The starting design was a 117-residue nanobody directed at an SD-repeat containing protein B domain-containing protein from the FCB group, possibly a single domain of it.

Target sequence: MNSGPSFGGTASIDGGVSVDASPWPGLAGWCVELSGPVSATAVTDASGAYLFFGLPAGTYTVCETVQPGWHQTFPTSGPTCATGFGWTTTLLEGRGNSYIDFWNLTP

Starting nanobody: QVQLQESGGGLVEAGGSLRLSCLGSGLISSLSIVGWFRQAPGKEREFVASILTHYDHTNYADSVKGRFTISRDNAKNTVYLQMSSLKPEDTAVYYCAGRDRLAEMVWGQGTQVTVSS

Modelled complex:
Amino acid sequence: MNSGPSFGGTASIDGGVSVDASPWPGLAGWCVELSGPVSATAVTDASGAYLFFGLPAGTYTVCETVQPGWHQTFPTSGPTCATGFGWTTTLLEGRGNSYIDFWNLTP
Amino acid sequence: QVQLQESGGGLVEAGGSLRLSCLGSGLISSLSIVGWFRQAPGKEREFVASILTHYDHTNYADSVKGRFTISRDNAKNTVYLQMSSLKPEDTAVYYCAGRDRLAEMVWGQGTQVTVSS
Repeated sequence: MNSGPSFGGTASIDGGVSVDASPWPGLAGWCVELSGPVSATAVTDASGAYLFFGLPAGTYTVCETVQPGWHQTFPTSGPTCATGFGWTTTLLEGRGNSYIDFWNLTP
Repeated sequence: QVQLQESGGGLVEAGGSLRLSCLGSGLISSLSIVGWFRQAPGKEREFVASILTHYDHTNYADSVKGRFTISRDNAKNTVYLQMSSLKPEDTAVYYCAGRDRLAEMVWGQGTQVTVSS
């Protein structure tokens, strides 16, 4: 059993980074940046998934780093990140905010 | 595992309208994205439209933009394709399909749409 939350909280954020064209595969190796009460970086796994665990409650900004040769197609609004748009999402203790997703295309 | 079932296909005159429905046996929101595809005889299956199951972000093939609208109704666990200004070239078997990031594509059985001139 884990020793407890890693950032002093019990909340989480998860989502994925995907190709916005069928068959809609995940994008592995993409960076996702979290800022807010704490800051962190995640790298998407083989399925394009990422997770931030053990977060304190509060309001966070989540950004992806869009890789060279790609452009973001979703989200289409929200906070401006270094590359594309991101998410502002509010966490409550003991809750997970899911589907904080990014969709991308390459020409 | 969600299963998808299409309905609403049929014969319609050119210029007419038709609404296709895609019903899930389990929650469609367990998929990240749902889309419509079509396949005419002797042709490859082609993408028609897609919608994110938790958001209203949509995509359309160029050949249907302005004529077709994809939408979802989570209360009815259904994704719709509203087809308007139909052309004989829209004649095809229409398939509903969806995906969660971790899983393979899920496909419906298809529904025939025939547009007569």

Every structure and effect described here was computed, and none rests on measured binding. Residues are numbered sequentially along each chain, without an antibody numbering scheme.

The nanobody sat against a largely aromatic surface. Its Ile33, Phe37, Ser50, Arg99 and Met105 surrounded the target's loop residue Trp24, while its Ser32, Ile33 and Leu52 met the target's strand residue Trp103. In CDR2, Tyr55 lay against the target's Phe74, Trp87 and Tyr99, and His57 and Asn59 hydrogen-bonded to the target's Asp20. Each mutant was built from, and compared with, the best design so far, called the incumbent.

## Mutant 1: Y55E and R99V

This mutant was predicted to leave the nanobody far less able to bind. Its Tyr55 had packed against three target aromatics and hydrogen-bonded to the backbone of one, Tyr99. Its Arg99, in CDR3, had lain on the target's Trp24 and bonded to the Pro23 backbone. No reliable pose emerged, and either the lost ring or the lost arginine could have been responsible.

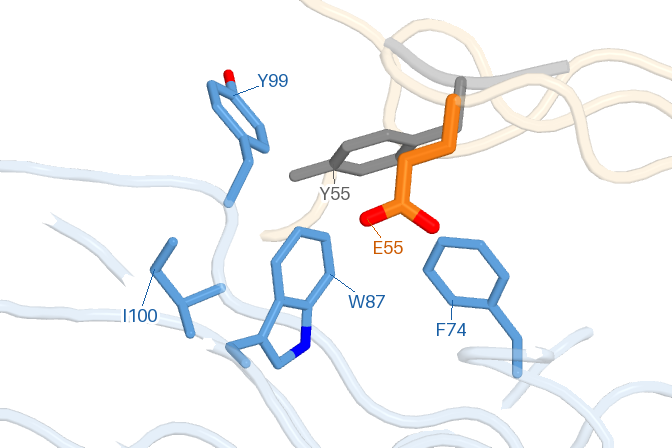
Y55E overlaid on the earlier pose, with the old side chain gray, the new one orange and the target's Phe74, Trp87, Tyr99 and Ile100 blue. Here and below, any dashes link polar atoms that lie close in one sampled model; some don't hold up in repeat predictions, and the text doesn't count them.

## Mutant 2: I33L

With I33L, predicted binding came out far weaker than the incumbent's. Ile33, in CDR1, had touched the target's Trp24 and Trp103, but the mutant could not be placed with confidence. Leucine is just as large and similarly hydrophobic but branches farther from the backbone, so shape probably mattered here.

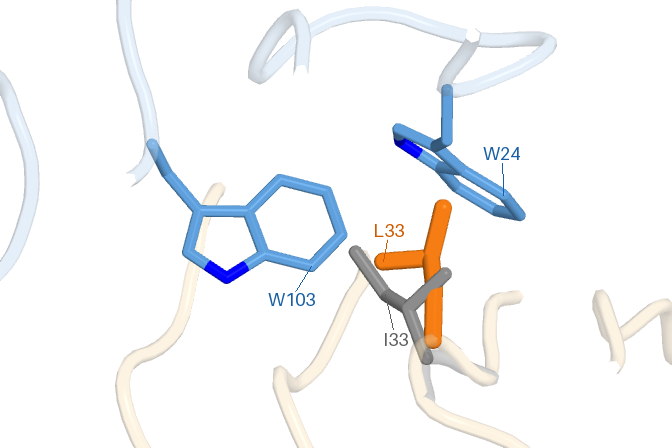
I33L overlaid on the earlier pose beside the target's Trp24 and Trp103.

## Mutant 3: H54F and Y55F

This pair was computed to bind much more weakly than the incumbent. Both CDR2 residues had contacted the target's Tyr99, and the mutant had no dependable pose. Phenylalanine kept both positions aromatic but removed their side-chain hydrogen bonding, suggesting that rings alone were insufficient at one or both.

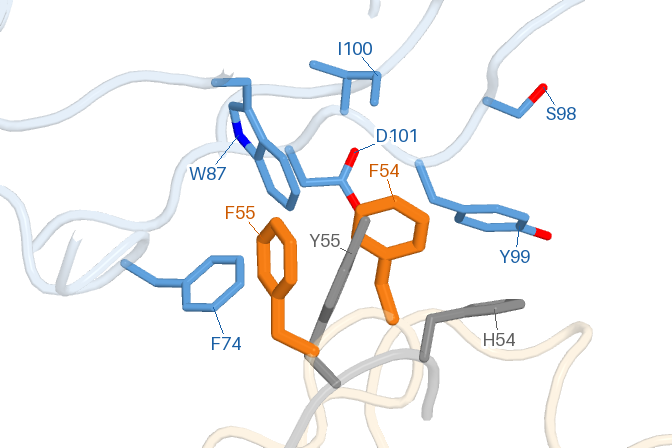
H54F and Y55F overlaid on the earlier pose near the target's Phe74, Trp87 and Ser98 through Asp101.

## Mutant 4: I33P

The I33P mutant's predicted affinity rose above the incumbent's. Proline preserved the packing against the target's Trp24 and Trp103. Meanwhile, the nanobody's Arg99 exchanged its hydrogen bond to the target's Pro23 backbone for bonds to Ser18 and the Trp24 backbone. Proline's compact ring may have suited the two tryptophans while steadying CDR1. I33P was carried forward.

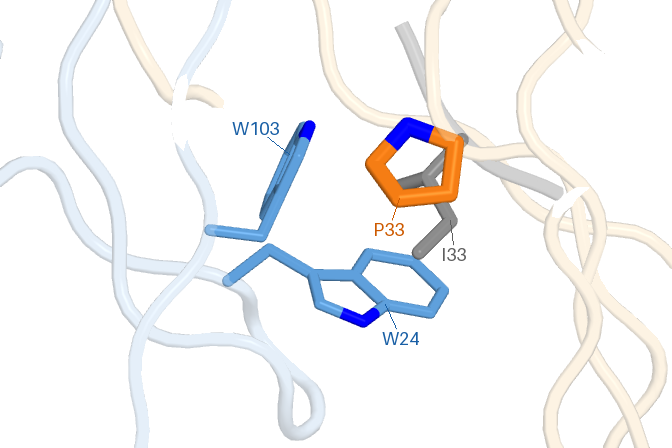
I33P beside the target's Trp24 and Trp103.

## Mutant 5: L52P

L52P was predicted to leave the nanobody about as able to bind as before. Leu52, in CDR2, had packed against the target's Phe74 and Trp103, whereas proline made no lasting contact. The nanobody's Tyr55 gave up its bond to the target's Tyr99 backbone, but packed on Asp101 and hydrogen-bonded to both Asp101 and Trp103. Gains and losses apparently balanced, and the incumbent stayed.

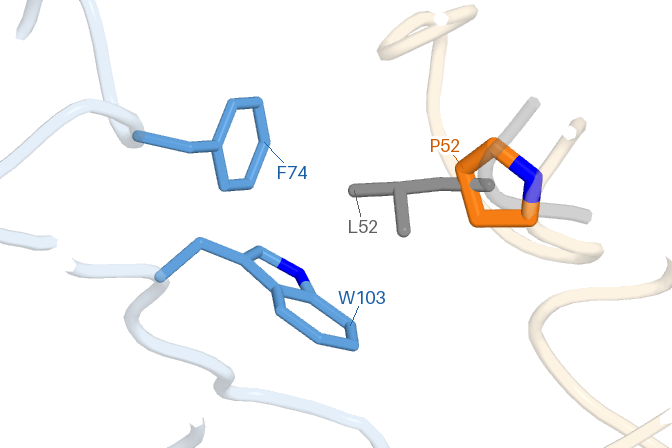
L52P near the target's Phe74 and Trp103.

## Mutant 6: S29H and Y55F

With these substitutions, modelled binding came out weaker than the incumbent's. CDR1 position 29 only grazed the target's Tyr99, before and after. Phe55 still met the target's Phe74 and Trp87 but lost both the packing and the hydrogen bond to Tyr99. The missing hydroxyl was a plausible cause, although it was not tested alone.

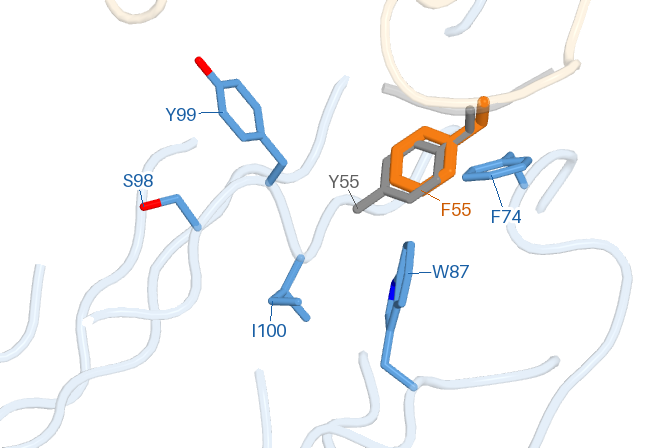
Y55F among the target's Phe74, Trp87, Ser98, Tyr99 and Ile100.

## Mutant 7: G35L

G35L was computed to bind far more weakly than the incumbent. Gly35, at the end of CDR1, had only brushed the target's Trp24, and leucine yielded no credible pose. A bulky side chain probably took up room that the tryptophan needed.

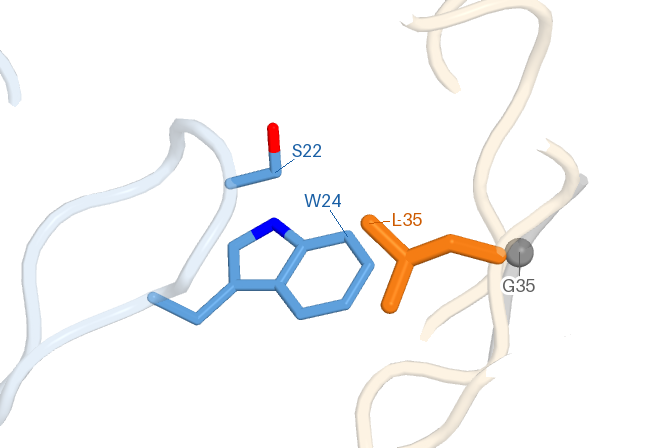
G35L overlaid on the earlier pose beside the target's Ser22 and Trp24.

## Mutant 8: S32D and Y55D

This mutant's predicted affinity sank far below the incumbent's. Ser32, in CDR1, had lightly touched the target's Trp103, while Tyr55 had filled its aromatic patch. No trustworthy pose remained. Short, charged aspartates are costly to bury against rings, which could have counted at either position.

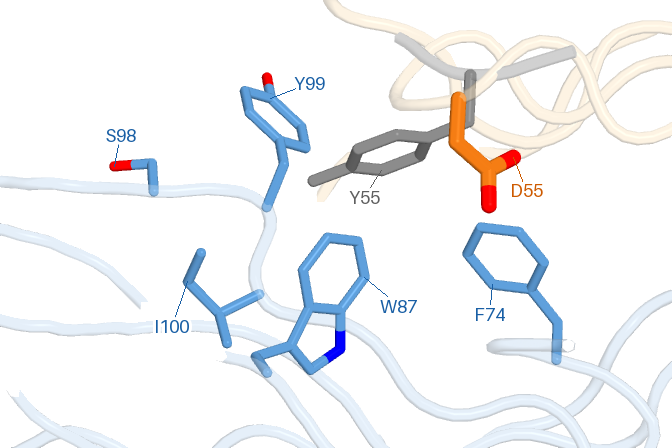
Y55D overlaid on the earlier pose among the target's Phe74, Trp87, Ser98, Tyr99 and Ile100.

## Mutant 9: Y55F and M105T

These substitutions were predicted to leave the nanobody much less able to bind. Phe55 kept all three aromatic partners on the target but lost the hydrogen bond. In CDR3, Met105 had packed on the target's Pro23 and Trp24, whereas the shorter threonine scarcely reached Pro23. The pose shifted, perhaps because both sides of the interface had loosened.

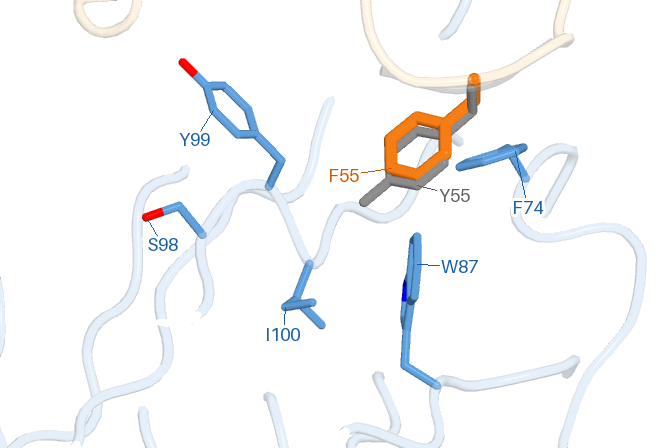
Y55F with the target's Phe74, Trp87, Ser98, Tyr99 and Ile100.

## Mutant 10: S50D and N59R

With this CDR2 pair, predicted binding came out weaker than the incumbent's. Asp50 kept serine's packing on the target's Trp24 and added a hydrogen bond to it. Arg59 replaced asparagine's hydrogen bond to the target's Asp20 with a salt bridge, but the nanobody's His57 lost its own bond to Asp20. That loss, or the cost of burying charge, may have outweighed the new interactions.

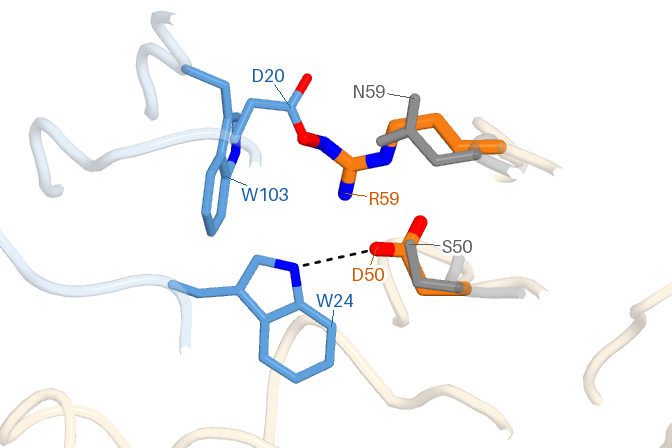
S50D and N59R with the target's Asp20, Trp24 and Trp103.

## Mutant 11: R99S

R99S was computed to bind much more weakly than the incumbent. The nanobody's Arg99 had rested on the target's Trp24 while hydrogen-bonding to its backbone and to Ser18. No convincing pose was found with serine, which was presumably too short to do these jobs.

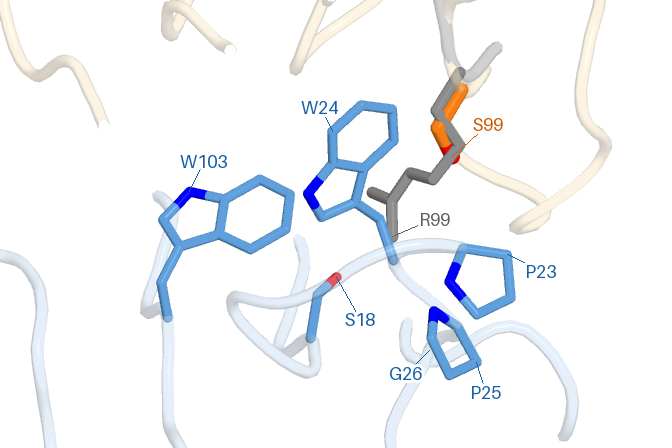
R99S near the target's Ser18, Pro23 through Gly26, and Trp103.

## Mutant 12: L52P and E104R

This mutant's predicted affinity rose above the incumbent's. As before, Pro52 relinquished leucine's contacts, and the nanobody's Tyr55 switched its hydrogen bonding from the target's Tyr99 backbone to Asp101 and Trp103. Because L52P alone had been neutral, the gain pointed to E104R, by itself or together with the proline.

Contacts did not explain it, since neither residue at CDR3 position 104 touched the target steadily. Reversing the charge may have suited this acidic target at longer range. Both substitutions were carried forward.

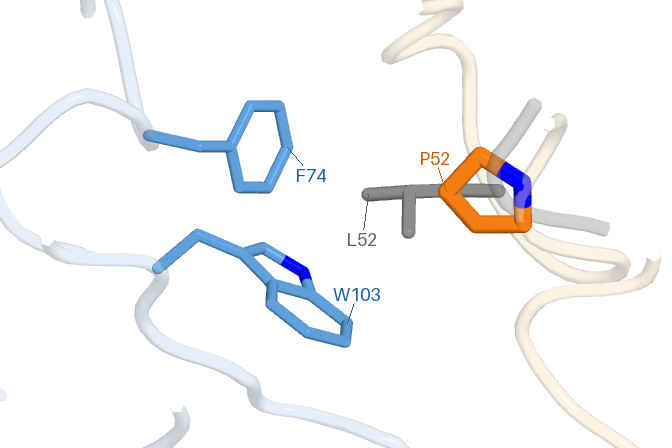
L52P beside the target's Phe74 and Trp103.

## Mutant 13: R99M

R99M was predicted to leave the nanobody far less able to bind than the new incumbent. Methionine offered a long side chain but could not reproduce arginine's hydrogen bonds to the target's Ser18 and Trp24 backbone, and the pose became uncertain. Taken with R99S, this suggested that the position needed both reach and a charged, hydrogen-bonding tip.

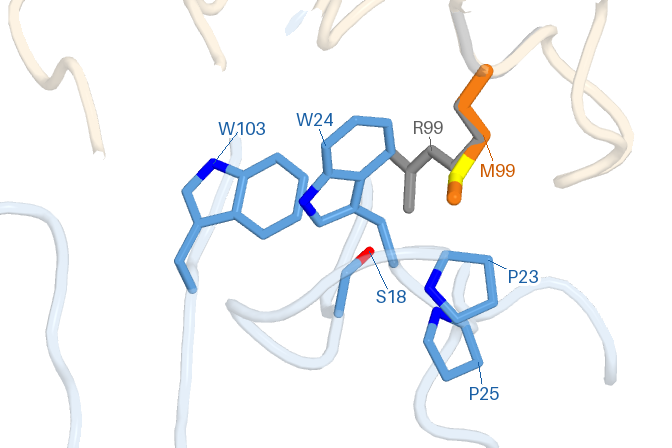
R99M overlaid on the earlier pose near the target's Ser18, Pro23, Trp24, Pro25 and Trp103.

## Mutant 14: P33N and D56S

With this pair, modelled binding came out far weaker than the incumbent's, without a reliable pose. Pro33 had packed on the target's Trp24 and Trp103, while Asp56, in CDR2, had only skimmed its Phe74. A polar, more flexible asparagine against the tryptophans seemed the likelier problem, though the substitutions were not separated.

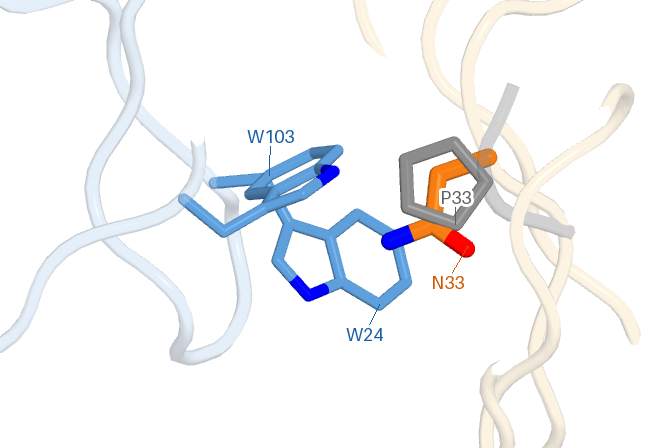
P33N overlaid on the earlier pose beside the target's Trp24 and Trp103.

## Mutant 15: S29L and P33W

This mutant was computed to bind far more weakly than the incumbent and could not be positioned confidently. The nanobody's Ser29 had made only marginal contact with the target's Tyr99. A tryptophan replacing Pro33 may have crowded the target's Trp24 and Trp103, although S29L could also have contributed.

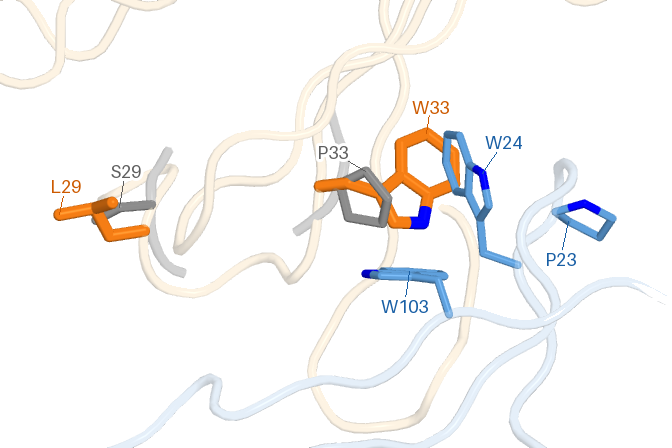
S29L and P33W overlaid on the earlier pose, with the target's Pro23, Trp24 and Trp103.

## Mutant 16: N59F

The N59F mutant's predicted affinity fell far below the incumbent's. The nanobody's Asn59 had hydrogen-bonded to the target's Asp20, and no dependable pose survived its replacement. Phenylalanine probably denied that carboxylate a partner while pressing nonpolar bulk against it.

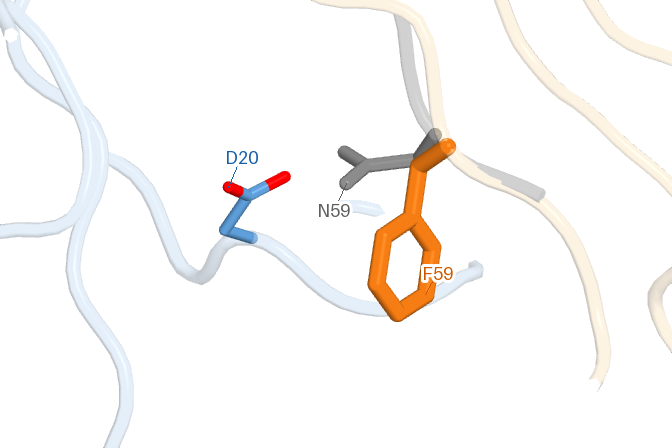
N59F beside the target's Asp20.

## The resulting design

The best design overall was mutant 12, carrying I33P, L52P and E104R. It was predicted to bind far better than the starting nanobody, with a confidently modelled interface. Its Arg101 also formed a salt bridge with the target's Asp14 and a hydrogen bond to the target's Tyr99.

Final nanobody: QVQLQESGGGLVEAGGSLRLSCLGSGLISSLSPVGWFRQAPGKEREFVASIPTHYDHTNYADSVKGRFTISRDNAKNTVYLQMSSLKPEDTAVYYCAGRDRLARMVWGQGTQVTVSS

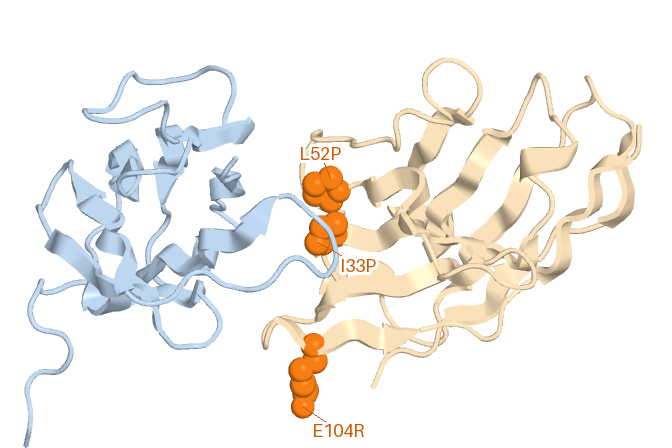
The whole final complex, with the target pale blue, the nanobody pale orange and the side chains that differ from the start as orange spheres.

The predictions favored a close fit around the target's Trp24 and Trp103: compact proline at nanobody position 33, glycine at 35, and arginine at 99 for both packing and hydrogen bonds. Phe37, Ser50 and Met105 completed the nanobody's cradle for Trp24. At position 55 they favored tyrosine, whose ring met the target's Phe74 and Trp87 and whose hydroxyl could bond to Asp101 and Trp103, although this residue was never changed alone. The target's Asp20 appeared best served by the nanobody's hydrogen-bonding pair, His57 and Asn59. Arginine at 104, alongside proline at 52, was also favored, though neither made steady contact.

The predictions argued against leucine at nanobody positions 33 and 35, serine or methionine at 99, and phenylalanine at 59. Less certainly, since these came in pairs, they disfavored polar or very large residues at 33, acids or phenylalanine at 55, a shorter side chain at 105, and the charged combination at 50 and 59.